# A nanobody interface with a bacterial CBS domain-containing protein

The target was a bacterial CBS domain-containing protein, with this sequence: MLHIRDIMTTRVATVSMDDRLSVIKEIFEQAHFRHLLVLEEEELVGVISDRDLFRAISPYLDSEAEMSRDTETLNRRAHQIMSRHPITIAPQLTVREGVKLMLEKNVSCLPVLENGALVGIISWKDLLRAALDSDAF

The starting design was a nanobody (VHH): QLQLVESGGGLVQPGGSLRLSCEASGFTSSGGVVYWYRQAPGKQRELVAFIFSNGSTNYADSVKGRFTISRDNAKNTVYLQMNSLRPEDTAIYYCAKYGLENLRVVTYWGKGTPVTVSS

Predicted complex (target, then binder):
């Protein structure tokens, strides 16, 4: 029986509430992360997806139509765009319980907390990989 | 050991030019977004320009068309070419480097280089 801790990603990128969107954009463009977790003094307070970022920044950035208001979108802070109160899961739960939670809450990732501490993240990619390893297809 | 050192500041007449440099040392990567800020006496620090790892640039309206930010990754150096300088550009200019270290954002600041524009 597989548990969340057996398949979760433990190398999780984090930012602080006051980090600028310009830094977050750099991270998403230079790395393969689809989500960043937002911390306040080691406490998980939010999640930002690459989709959240691109929705929040001006489509006119780096174009001839760019104006000061477009560049000001990059000066916004993580806490201004993050999804607050993320749905989380404990690492001792089963993979089946994780799949049910993701479907029921309609979320693409679950931060994994153990005794209030961030220990990982699980995504649909992790679940699909685990299904392949189990010969479920 | 990780350091940002600004240089190139000084006294210049209105309409003049200066080129500021921000040299990074001790970093494991030349990447990361680099900012120029300035702070005039009695004012809050304000953003001037920034440059992404891929070379894309952004400018504050007050300097657009007069200032140019560029980077030389081989030298781990970012430049700010300041043309058509005005007395309003008088400030201490700081560079800041943001990067991802051990999967966390890390920010480094230089000590600043003073720029005075006056006749």
């Amino acid at each position: 029986m597989l548990h969340i801790r057996d398949i979760m990603t433990t190398r999780v990128a984090t930012v602080s509430m006051d980090d600028r969107l310009s830094v977050i954009k750099e991270i998403f463009e230079q790395a393969h992360f689809r989500h960043l977790l937002v911390l306040e003094e080691e406490e998980l307070v939010g999640v930002i997806s690459d989709r959240d970022l691109f929705r929040a920044i001006s489509p006119y950035l780096d174009s001839e139509a760019e104006m000061s208001r477009d560049t000001e979108t990059l000066n916004r802070r993580a806490h201004q765009i993050m999804s607050r109160h993320p749905i989380t899961i404990a690492p001792q739960l089963t993979v089946r319980e994780g799949v049910k939670l993701m479907l029921e809450k309609n979320v693409s990732c679950l931060p994994v907390l153990e005794n209030g501490a961030l220990v990982g993240i699980i995504s649909w990619k992790d679940l699909l990989r685990a299904a392949l390893d189990s010969d479920a297809f | 050991q990780l350091q940002l050192v600004e240089s190139g500041g000084g006294l210049v007449q209105p309409g003049g030019s200066l080129r500021l440099s921000c040299e990074a040392s001790g970093f494991t990567s030349s990447g990361g977004v680099v900012y120029w800020y300035r702070q005039a006496p009695g004012k809050q620090r304000e953003l001037v320009a920034f440059i992404f790892s891929n070379g894309s640039t952004n400018y504050a309206d007050s300097v657009k068309g007069r200032f140019t930010i560029s980077r030389d990754n081989a030298k781990n150096t970012v430049y700010l070419q300041m043309n058509s300088l005005r007395p309003e550009d008088t400030a201490i200019y700081y560079c800041a480097k943001y990067g991802l270290e051990n999967l966390r954002v890390v920010t480094y600041w230089g000590k600043g280089t003073p720029v005075t524009v006056s006749s």

All structures and outcomes here were computed rather than measured, and real binding may differ. Residues are numbered sequentially along each chain, not by an antibody scheme.

The binder's CDR1 and CDR2 lay against the target helix carrying S22, V23 and E26, and CDR2 also reached target T71 and L74. CDR3 ran beside the target strand containing T14 and V15. Each variant was made from, and compared with, the best design so far, called the parent sequence.

1. G32S and Y98R replaced a CDR1 glycine, whose backbone hydrogen-bonded to target E26, and a CDR3 tyrosine resting on target V23. The pair was strongly disfavored by the calculation. No reliable pose emerged. Placing a charge against valine may have been costly, but neither mutation was tested alone.

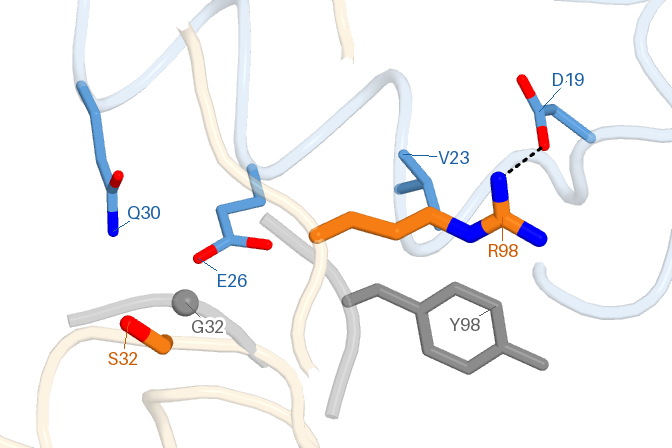
G32S and Y98R are shown near target D19, V23, E26 and Q30, with old side chains gray, new ones orange and target residues blue. The close-ups each come from a single predicted structure, whose polar contacts are dashed; the description keeps to bonds found in a majority of the models.

2. L100I altered a CDR3 leucine that leaned on target I27. It was predicted to be highly deleterious. The binder could not be placed with confidence; perhaps branching nearer the backbone disturbed the loop.

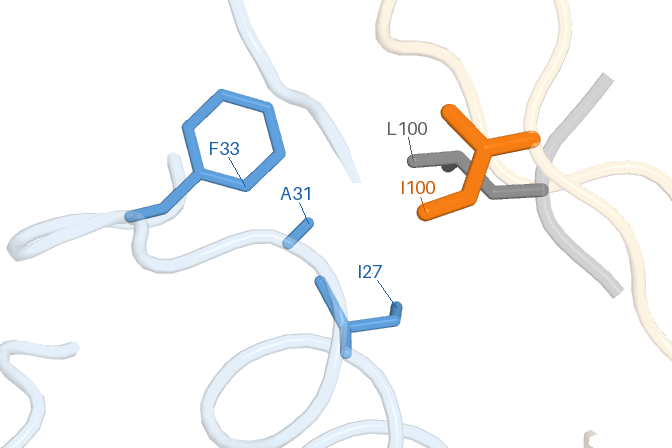
L100I is shown with target I27, A31 and F33.

3. Y35W enlarged a CDR1 residue that lay against target R20 and hydrogen-bonded to target S22. The mutation was computed to be very unfavorable. The pose was uncertain, but tryptophan lacks the hydroxyl and may have been too bulky.

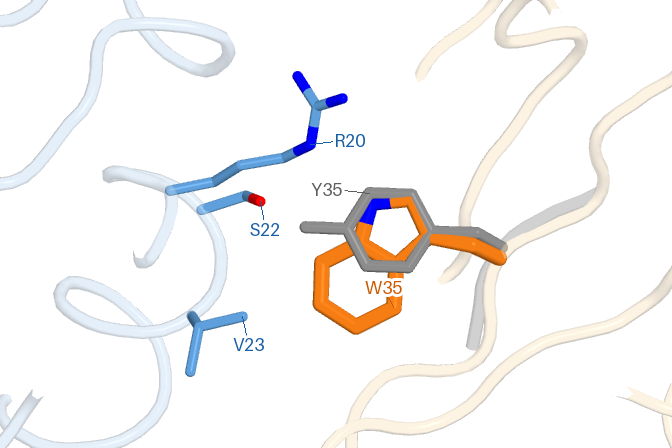
Y35W is laid onto the parent pose beside target R20, S22 and V23.

4. R104H replaced the CDR3 arginine that formed a salt bridge with target E42. The calculation disfavored it and gave no dependable structure. Histidine, shorter and mostly uncharged, was probably a poor partner for the glutamate.

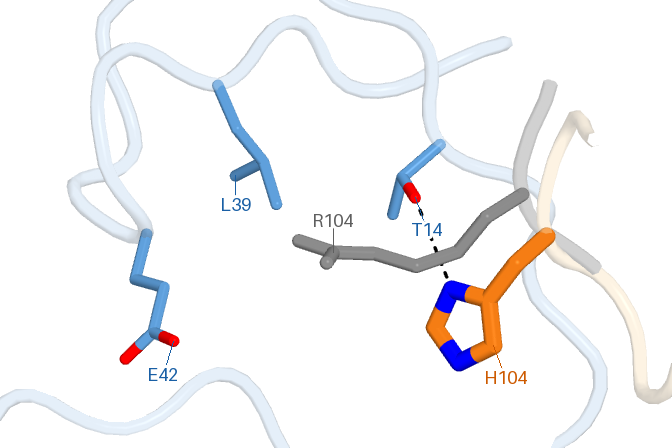
R104H is shown with target T14, L39 and E42.

5. Y35N put a small amide in place of the ring that met target R20 and S22. It was predicted to be neutral. Asparagine only grazed S22. Binder V105 gained a backbone hydrogen bond to target T14 but left target D19 and V23, while binder L100 left target I27. These changes may have balanced, and the parent sequence was retained.

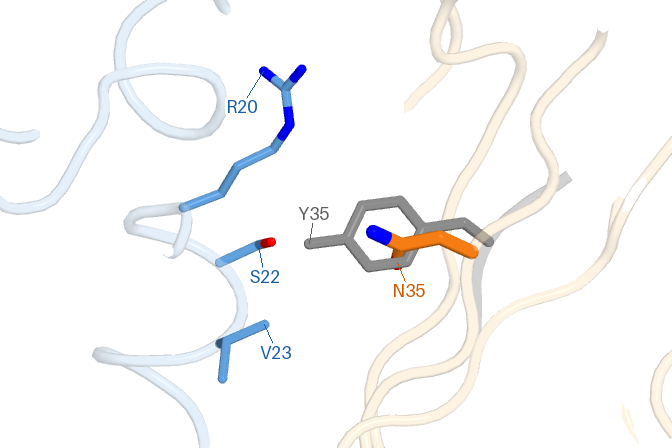
Y35N is shown with target R20, S22 and V23.

6. L103K and R104P changed neighbors in CDR3. The leucine had nestled against target R11, V12 and F33 and paired its backbone with target T14, while the arginine bridged to target E42. This variant was strongly disfavored by the calculation, and its contacts were unresolved. Lost nonpolar packing, a lost salt bridge or proline's backbone restriction could each have contributed.

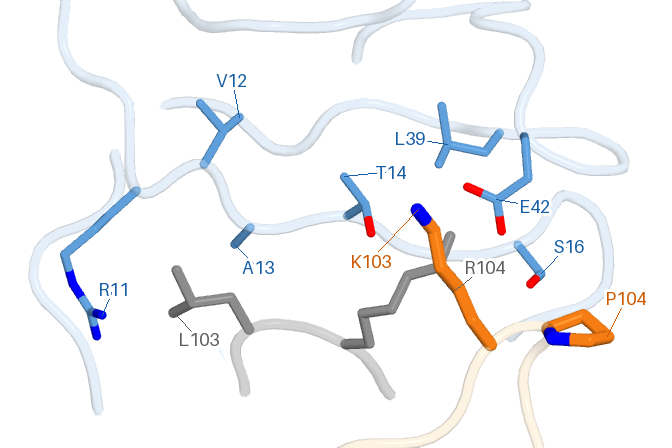
L103K and R104P are laid onto the parent pose near target R11, V12, T14 and E42.

7. V105I lengthened a CDR3 side chain seated among target V15, D19 and V23. The change was computed to be unfavorable. No trustworthy pose resulted, though the site may have lacked room for another methyl group.

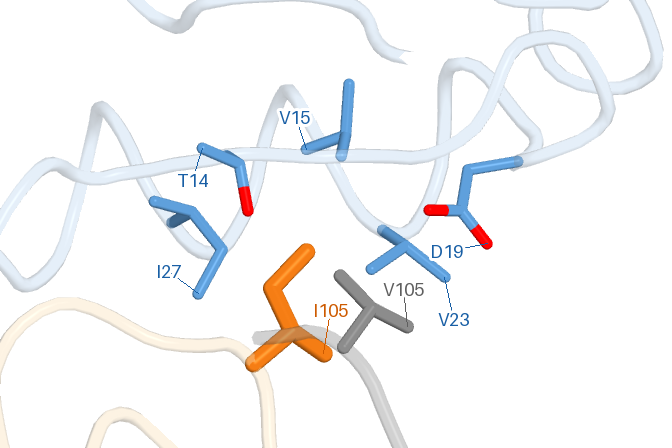
V105I is shown with target T14, V15, D19, V23 and I27.

8. N58M and R104I replaced a CDR2 asparagine touching target T71 and the arginine paired with target E42. Together they were predicted to be highly deleterious, leaving the binder's placement in doubt. Isoleucine cannot form the salt bridge, a plausible cost, but the methionine's share was unknown.

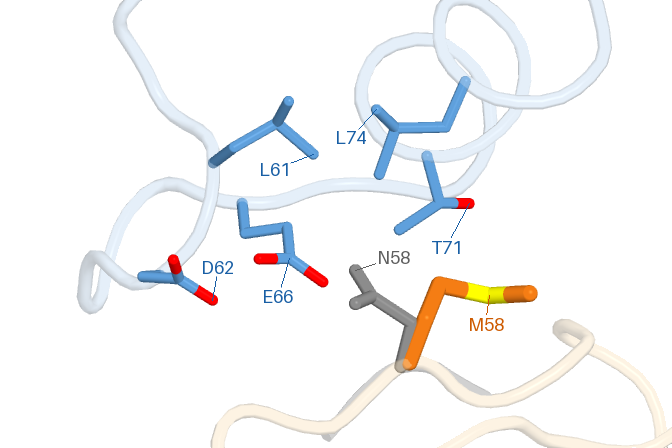
N58M is laid onto the parent pose near target D62, E66, T71 and L74.

9. Y35A cut the tyrosine contacting target R20 and S22 back to a methyl group. The calculation disfavored the mutation and settled on no clear pose. Since asparagine had been tolerated and tryptophan had not, the position may have preferred a polar side chain no larger than tyrosine.

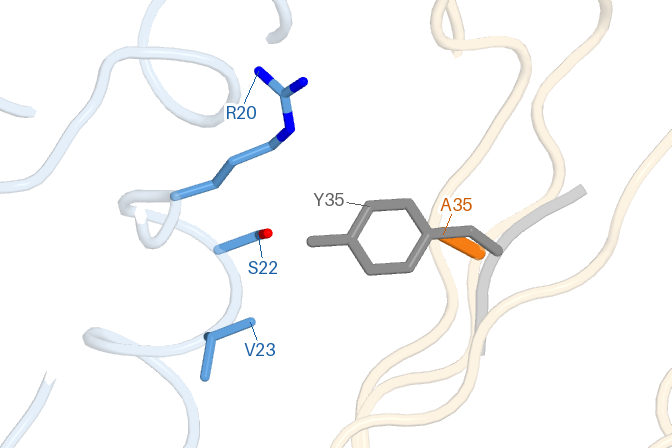
Y35A is shown with target R20, S22 and V23.

10. G31I added a side chain at a CDR1 position with no consistent target contact. It was strongly favored by the calculation and entered the parent sequence. The isoleucine merely brushed target E26. Binder L47 and F50 gained packing with target R20 and N75, respectively, and binder N54 gained a hydrogen bond to target D62. Binder G32, Y35 and F52 lost their respective contacts with target E26, R20 and K25. The isoleucine's own contact did not explain so large an effect; replacing a flexible glycine may have steadied the loop.

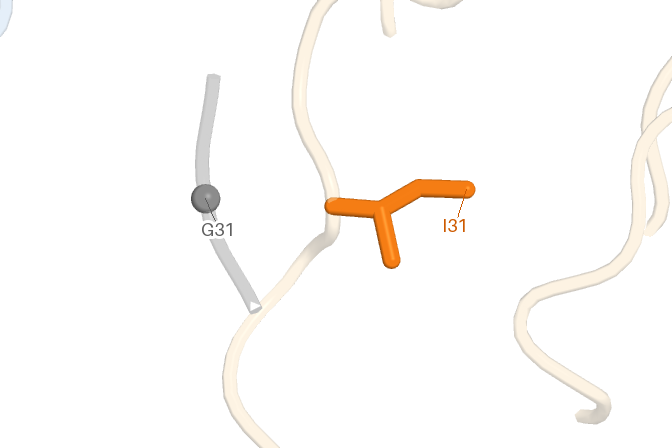
G31I is shown with no target residue near enough to draw.

11. F50Y and R104K changed a CDR2 ring lying against target S22 and N75, and the arginine that now bonded to target T14 as well as E42. The pair was computed to make little difference and was not kept. Tyrosine still met S22 and hydrogen-bonded to N75. Lysine preserved the salt bridge but not the T14 bond, and binder N58 lost a hydrogen bond to target E72. The result was consistent with positive charge being what mattered at position 104.

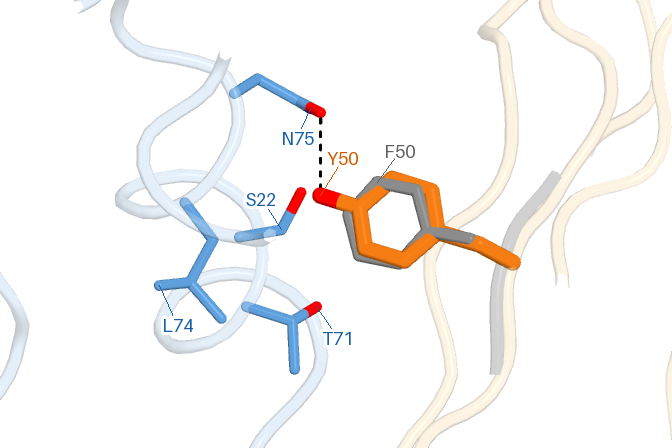
F50Y is shown with target S22, T71, L74 and N75.

12. F52T and N54S shrank two CDR2 residues, a phenylalanine against target S22 and L74 and an asparagine hydrogen-bonded to target D62. The variant was predicted to be beneficial and became the parent sequence. Threonine only skimmed target E26 and L74, while serine kept the D62 bond. In CDR1, I31 and V33 gained packing with target I27 and V23, respectively, and G32 regained its bond to target E26. Binder F50 left target N75, and binder K64 and K97 lost salt bridges to target E72 and E26. A smaller CDR2 may have let CDR1 settle onto the helix, though neither mutation could be credited alone.

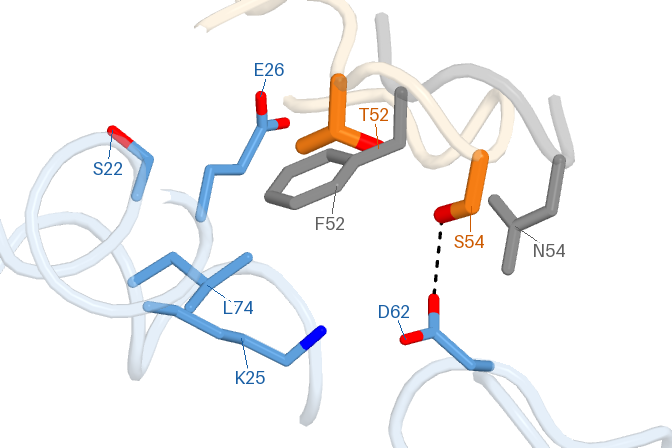
F52T and N54S are shown with target S22, K25, E26, D62 and L74.

13. G32S and G99T replaced the glycine whose backbone bonded to target E26 and a CDR3 glycine with no lasting target contact. The predicted effect was neutral, so neither was carried forward. Serine kept the bond, threonine found no steady partner, and binder V105 lost contact with target V15. Tolerance of G32S cast suspicion on Y98R in the first variant, although the background differed.

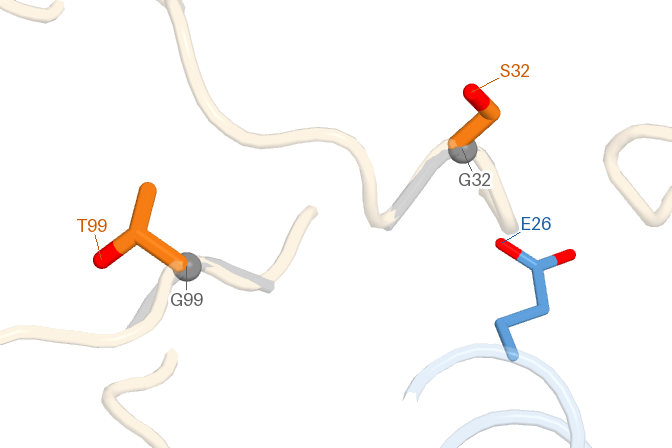
G32S and G99T are shown with target E26.

14. G99T alone changed the same noncontacting glycine. The calculation neither favored nor disfavored it, and the parent sequence stood. Threonine again made no stable contact, and binder V105 again left target V15, suggesting that G99T caused this shift at little cost.

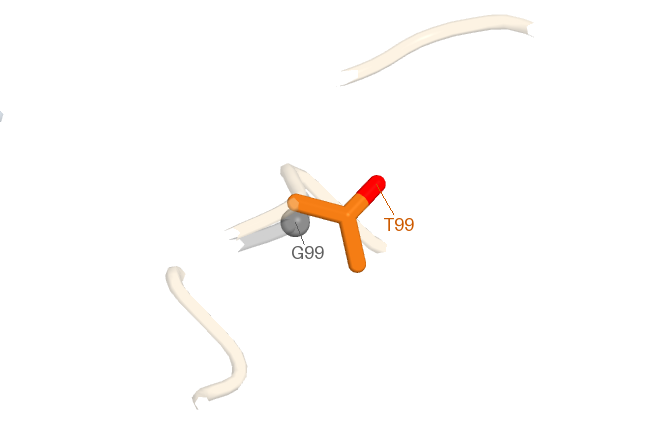
G99T is shown with no target residue in drawing range.

15. V33L and S54N enlarged a CDR1 valine touching target S22, V23 and E26, and reverted the serine bonded to target D62. The combination was computed to be neutral and was not adopted. Leucine kept the packing, asparagine bonded to and rested on D62, and binder Y37 gained a hydrogen bond to target R20. However, binder positions 32 and 33 lost their backbone bonds to E26, and binder I31 left target I27. Gains and losses apparently offset each other.

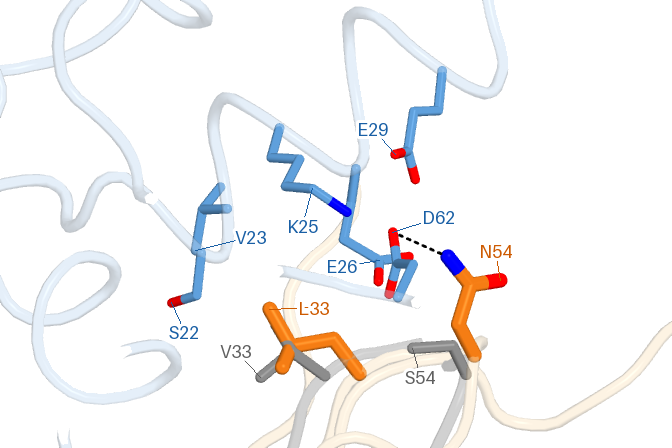
V33L and S54N are shown with target S22, V23, E26 and D62.

The best design came from variant 12 and carried G31I, F52T and N54S. It was strongly favored by the calculation over the start and had a confidently predicted interface. Its sequence was: QLQLVESGGGLVQPGGSLRLSCEASGFTSSIGVVYWYRQAPGKQRELVAFITSSGSTNYADSVKGRFTISRDNAKNTVYLQMNSLRPEDTAIYYCAKYGLENLRVVTYWGKGTPVTVSS

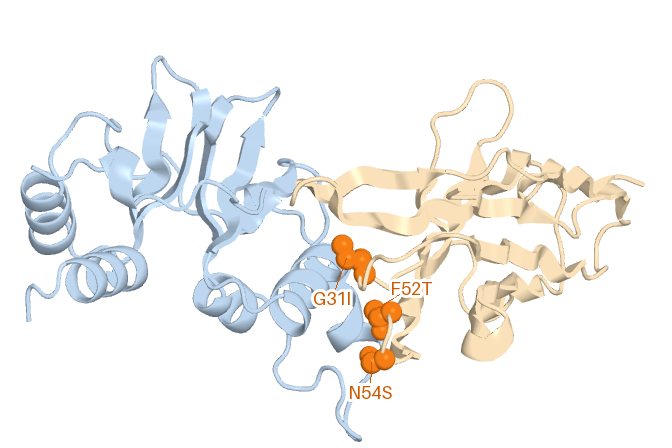
The final complex is shown with the target pale blue, the binder pale orange and side chains differing from the start as orange spheres.

Overall, the predictions favored a binder that covered target V23 and I27 with the hydrophobic surfaces of I31, V33, Y98 and V105, while G32, V33 and S53 hydrogen-bonded to target E26. In CDR2, they favored an aromatic ring at 50 and small polar residues at 52 and 54 taken together, with N58 bonding to target T71, E72 and N75. In CDR3, they favored leucines at 100 and 103, backbone pairing of L103 and V105 with target T14, and arginine or lysine at 104 opposite target E42. Binder position 35 accepted tyrosine or asparagine. The changes to avoid, by these predictions, were tryptophan or alanine at 35, isoleucine at 100 or 105, and loss of the charge at 104. Y98R, L103K and N58M were also suspect, though each was tested only alongside another mutation.